A tryptophan on a helix of ClpS, the ATP-dependent Clp protease adapter protein from the Terrabacteria group, marked the site addressed by this nanobody. The site combined hydrophobic and charged helical residues with a loop rich in aspartate and asparagine. Every structure and outcome described here was computed, and none was measured.

Target sequence: MSTLTVTPVLGSGVETRNQTLKPWKVIVLNDDFNTFEHVARCLLKYIPNLTPDRAWELTNQIHNEGRAIVWVGSLEQAELYHEQLKREGLTLAPLENT

Starting nanobody: QVQLVESGGGVVQPGRSLRLSCAASGFLSSMDEMGWYRQAPGKQRELVASIVEFLGITNYADSVKGRFTISRDNSKNTMYLQMNSLKPEDTAVYYCARVIWGGSISSGPKEYWGQGTQVTVSS

Predicted starting complex, target first:
């Protein structure tokens, strides 16, 4: 049995959903203390090329599905974004390259 | 706790304008998603316009783009829908709605709806 879906890479409204050769994922998790506004503002502030609409969509995904991939790319950049979001008090999964 | 009261509906001729108001009481959060919906007889309720002000997001139904404008007056807790160049197809009951999230992202959102105001566009 294979993995059925590729997690989409979110960006501009014209980007297609593709797998990437830069495998490190920054994943934000649901929690009981951060507000929708705080999560959305943090994503918009730190994650590059994220539109307000996409930040809102990701924030709703975290609520509805318990998690969202907010960045996929190099380890160095993933570590940076992961630390920045953690400093803001967001709940993050450990970095992973799956 | 949150109450929404619409006003400004009425009967107008095609091509004219109306301004709908939605006054909210009990509002304490800036996180709200706010919007106007309408339901014509025999049709499903549809989104007309929405705003998530803290992100600067507005959305409009294709049928009203360029004619309708959603806005908010934070000092009065009031949302507006300016409806210009009205057409008979705009005839419907118009509802304002707010989605208020609880204190955390794990909390479910709560939807609040007004009672609706009739807009009739006819000769």

Residues are numbered sequentially along each chain, without an antibody scheme. The nanobody's CDR2 lay against target Trp56, while CDR3 reached the target loop from Asn30 to Thr35. Each round made replacements in the template, meaning the best design so far, and was compared with it.

## Round 1: F54I/S107R

Binder Phe54 rested against target Glu37, Arg41 and Trp56, while the backbone of binder Ser107 hydrogen-bonded to target His63. The variant ranked far worse and was set aside. It had no reliable binding pose, so either the missing ring or the bulky arginine could have been responsible.

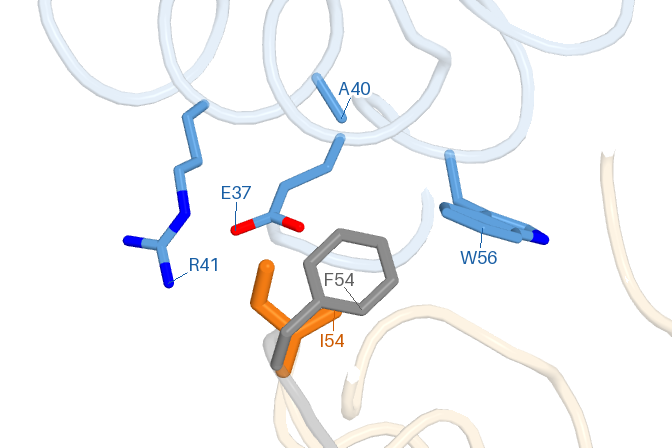
F54I with target Glu37, Ala40, Arg41 and Trp56, showing the old side chain in gray, the new in orange and target residues in blue. Only one of the repeated predictions is pictured each time, with dashes for its possible hydrogen bonds; the text goes by what most predictions agree on, which may be fewer bonds.

## Round 2: I105V

In CDR3, Ile105 nestled among target Asn30, Asp31, Phe36, Val39, Ile62 and His63, its backbone hydrogen-bonded to Asn34 and His63. Valine brought a large predicted loss, and isoleucine stayed. The complex was uncertain, but a side chain one carbon smaller may have underfilled this pocket.

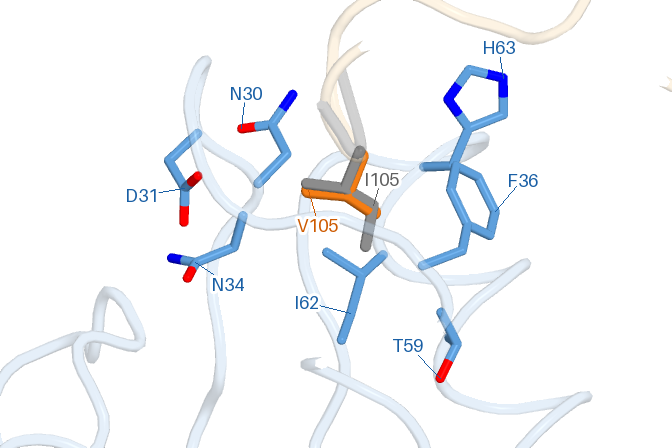
I105V among target Asn30, Asp31, Asn34, Phe36, Thr59, Ile62 and His63.

## Round 3: L55N/I57V

Within CDR2, Leu55 touched target Ala40 and Trp56, and Ile57 touched target Pro52, Asp53 and Trp56. The pair scored far below the template and could not be placed confidently. A polar amide and a shorter branch plausibly reduced the hydrophobic cover over Trp56, though their effects were not separated.

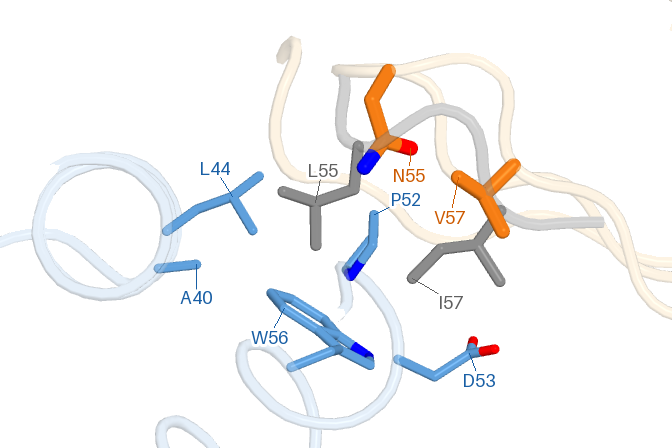
L55N/I57V laid onto the template's pose, with target Ala40, Leu44, Pro52, Asp53 and Trp56.

## Round 4: G103W

Gly103 of CDR3 only grazed target Phe33, Asn34 and Thr35. With tryptophan there, the design underperformed in silico. No dependable pose emerged to explain why, though the loop may have needed glycine's small size or backbone freedom.

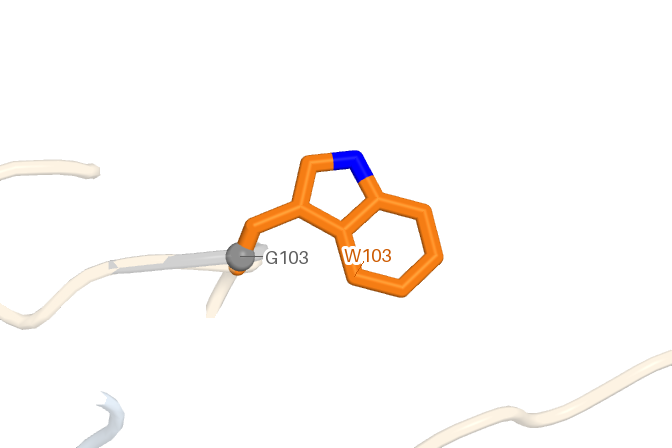
G103W, with no target residue close enough to be drawn.

## Round 5: S106T

Binder Ser106 made backbone hydrogen bonds to target Asn30 and Asp31, while its hydroxyl bonded to Asp32 and the Asp31 backbone. Threonine ranked far worse, leaving the template unchanged. The binding geometry was unresolved, but since threonine retains a hydroxyl, its extra methyl may have crowded a closely fitted polar network.

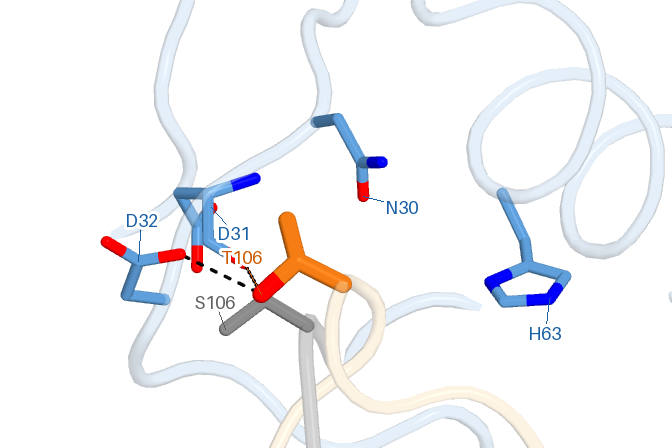
S106T beside target Asn30, Asp31, Asp32 and His63.

## Round 6: I105H

Histidine replaced binder Ile105 in the pocket lined by target Phe36, Val39 and Ile62. The predicted loss was large, and no trustworthy complex resulted. A flat, polar ring probably suited this space poorly compared with a branched hydrocarbon.

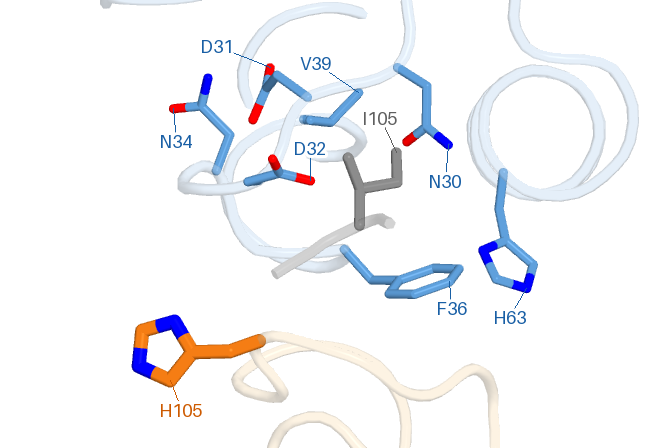
I105H laid onto the template's pose, with target residues including Asn34, Phe36, Val39 and His63.

## Round 7: I57N/S106H

Binder Ile57 leaned on target Pro52, Asp53 and Trp56, and binder Ser106 bonded to the target loop from Asn30 to Asp32. This variant fell far below the template, with its placement in doubt. Histidine could have disrupted the hydroxyl's bonds, asparagine could have weakened the nonpolar contact, or both.

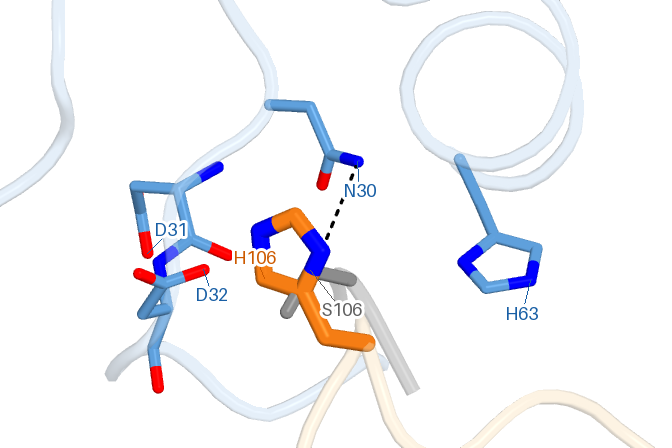
S106H with target Asn30, Asp31, Asp32 and His63.

## Round 8: F54K/W101G

Both replaced binder residues met target Trp56, with Phe54 also touching target Glu37 and Arg41, and Trp101 touching target Phe36. The design underperformed severely in silico and lacked a credible pose. Removing both rings likely stripped away much of the packing against the helices.

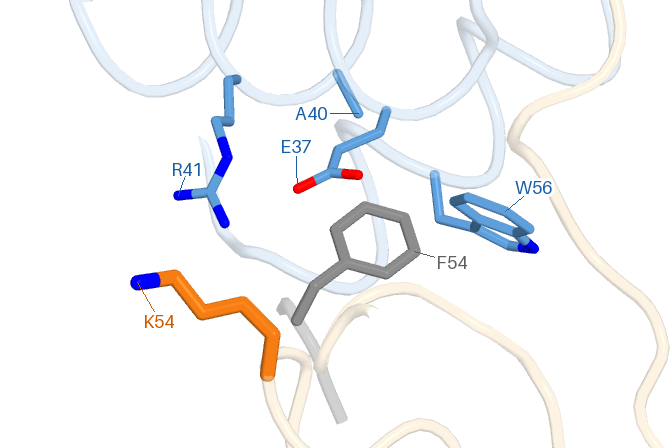
F54K near target Glu37, Ala40, Arg41 and Trp56.

## Round 9: I105E

Glutamate took the place of binder Ile105, which touched target Asp31 as well as the pocket's hydrophobic walls. It ranked far worse, so the starting design remained the template. Although the pose was unreliable, burying a negative charge near an aspartate would be expected to cost binding energy.

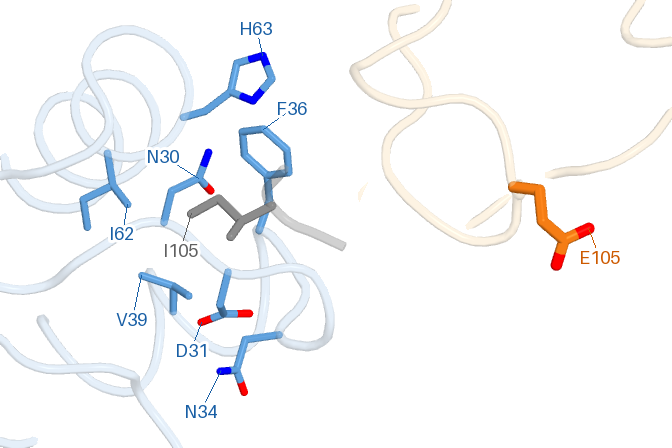
I105E laid onto the template's pose, with target residues including Asp31, Phe36, Val39 and Ile62.

## Round 10: M31S/I57L

Met31 of CDR1 contacted target Glu37, and Ile57 of CDR2 lay on target Pro52, Asp53 and Trp56. Together the replacements gave a predicted gain, and this design became the template.

Binder Ser31 still touched Glu37, while binder Leu57 kept Asp53 and Trp56 but left Pro52. Target Ala40 now met binder Phe54 instead of Leu55. CDR2 may have settled more comfortably, but the contacts offered no clear explanation, and neither replacement was tested alone.

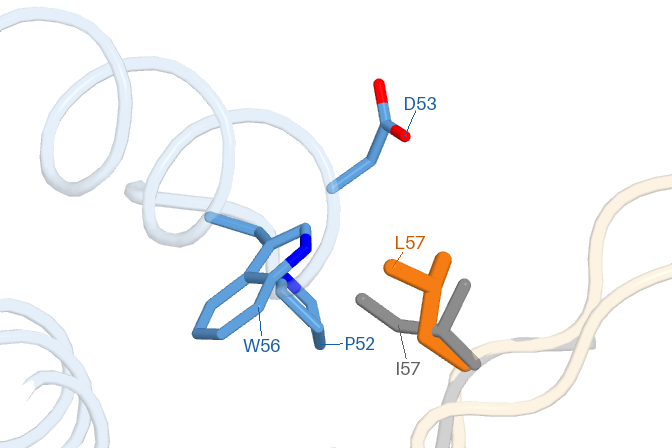
I57L against target Pro52, Asp53 and Trp56.

## Round 11: S107P

Ser107 in CDR3 engaged target His63 through a backbone hydrogen bond. Proline scored far below the new template and was dropped. No convincing pose was found; proline lacks a backbone NH and restricts the chain, so it may have broken that bond or distorted the loop.

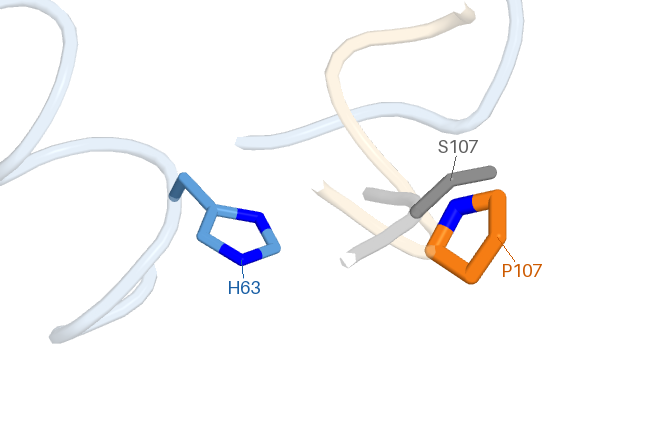
S107P next to target His63.

## Round 12: S106Y/S107Y

These adjacent binder serines bonded to the target, Ser106 to Asn30, Asp31 and Asp32, and Ser107 to His63. The double tyrosine variant ranked worse and was not kept. Tyr106 preserved the backbone bonds and still touched Asp32, but the serine hydroxyl's bonds were gone, and Tyr107 merely brushed His63. Those missing hydrogen bonds probably accounted for the decline.

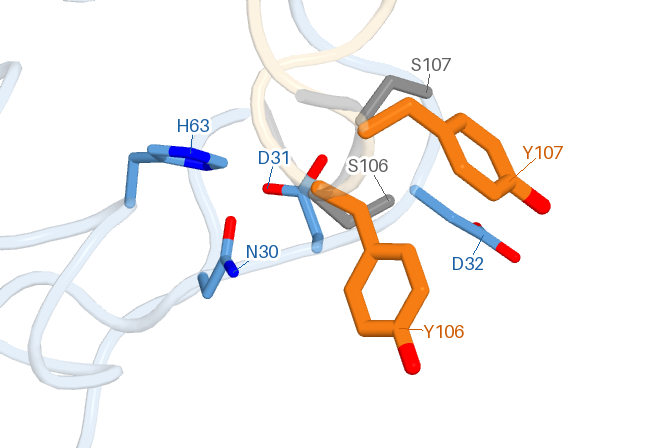
S106Y/S107Y with target Asn30, Asp31, Asp32 and His63.

## Round 13: W101Y/S104R

Binder Trp101 spanned target Phe36 and Trp56, while binder Ser104 touched target Asp32 and Phe33 and bonded to the Asp32 backbone. The pair outperformed the template in silico and was carried forward.

Tyr101 retained the aromatic contacts, and Arg104 kept serine's neighbors but bonded to the Phe33 backbone instead. Binder Ile105 shifted its packing from target Asn30 to Asn34. A positive charge may have suited the acidic loop, although no salt bridge appeared and either replacement could have supplied the gain.

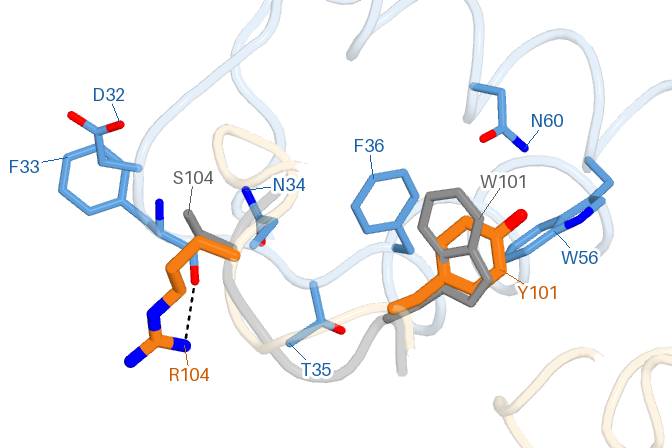
W101Y/S104R with target residues including Asp32, Phe33, Phe36 and Trp56.

## Round 14: L57R/I105S

Binder Leu57 sat against target Asp53 and Trp56, and binder Ile105 filled the pocket around target Phe36, Val39 and Ile62. A large predicted loss followed, and the template stood. The pose was uncertain. Serine probably left the pocket underfilled, as suggested for valine, though arginine may have contributed too.

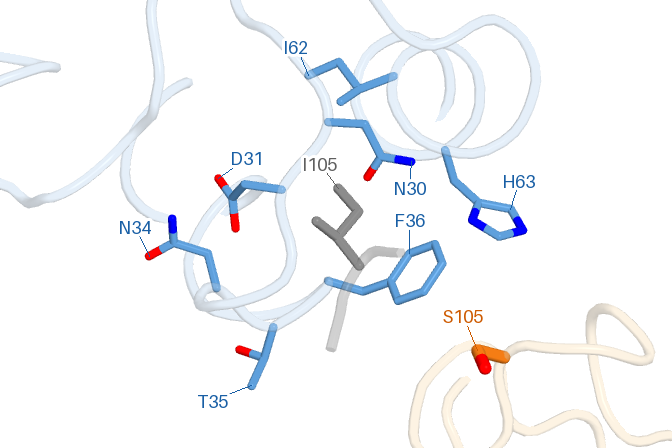
I105S laid onto the template's pose, with target residues including Asn34, Phe36, Ile62 and His63.

## Round 15: G108P

Gly108 of CDR3 made only glancing contact with target His63. The proline variant scored above the template and replaced it. Pro108 itself hardly touched His63, but binder Pro109 now packed against target Phe36 and His63, and binder Val52 regained a contact with target Trp56. Proline thus seemed to act indirectly, perhaps by stiffening CDR3 in a favorable shape.

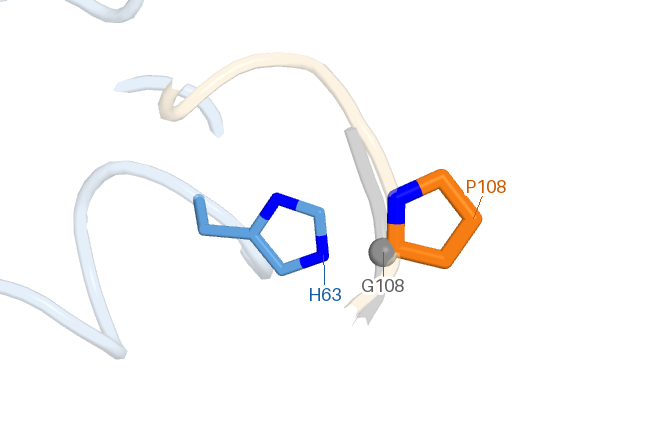
G108P near target His63.

## Round 16: R104K/I105P

Binder Arg104 lay against target Asp32 and Phe33, while binder Ile105 occupied its pocket with backbone bonds to target Asn34 and His63. This combination ranked far worse and was discarded. Lys104 scarcely reached Asp32, and Pro105 touched only that residue, giving up the pocket and the backbone bonds. Binder Ser106 also lost its bonds to target Asn30 and Asp31, suggesting that this whole stretch had been displaced.

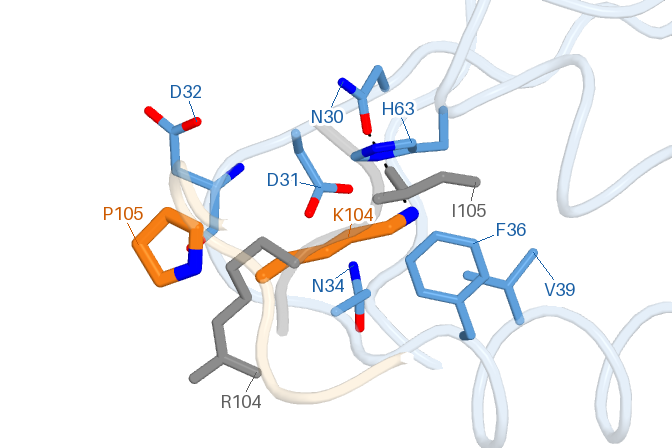
R104K/I105P with the template laid onto the new pose, showing target residues including Asp31, Asp32, Asn34, Phe36 and His63.

## The resulting design

The best design overall came from round 15. It carried M31S/I57L/W101Y/S104R/G108P, ranked far better than the start and had a confidently predicted interface.

Final nanobody: QVQLVESGGGVVQPGRSLRLSCAASGFLSSSDEMGWYRQAPGKQRELVASIVEFLGLTNYADSVKGRFTISRDNSKNTMYLQMNSLKPEDTAVYYCARVIYGGRISSPPKEYWGQGTQVTVSS

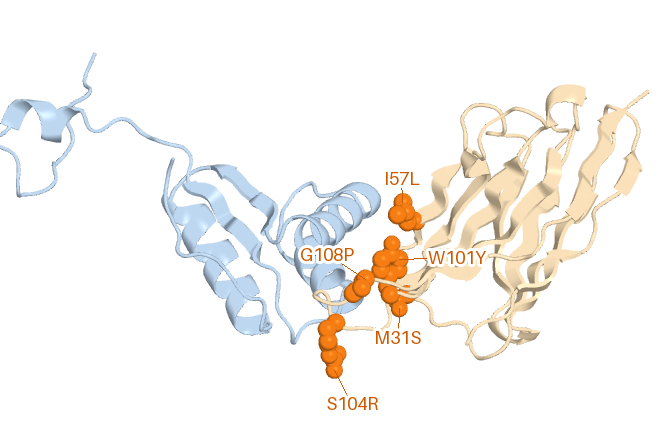
The final complex, with the target pale blue, the binder pale orange and side chains differing from the start as orange spheres.

Against ClpS, the predictions favored a CDR3 anchored by Ile105 and Ser106: isoleucine to fill the pocket at target Phe36, Val39 and Ile62, and a small hydroxyl side chain to bond with target Asp31 and Asp32. Around target Trp56 they favored hydrophobic cover, with aromatic rings at binder positions 54 and 101 and aliphatic side chains at 52, 55 and 57. Proline was preferred at binder position 108, whereas Ser31 with Leu57, and Tyr101 with Arg104, were supported only as pairs.

The binder replacements to avoid, by these predictions, were a smaller, polar or charged residue at 105, added bulk at 103 or 106, and proline at 107. Pairs that stripped hydrophobic cover from target Trp56 also fared poorly. At the CDR3 anchor, even one carbon more or less brought a large predicted loss.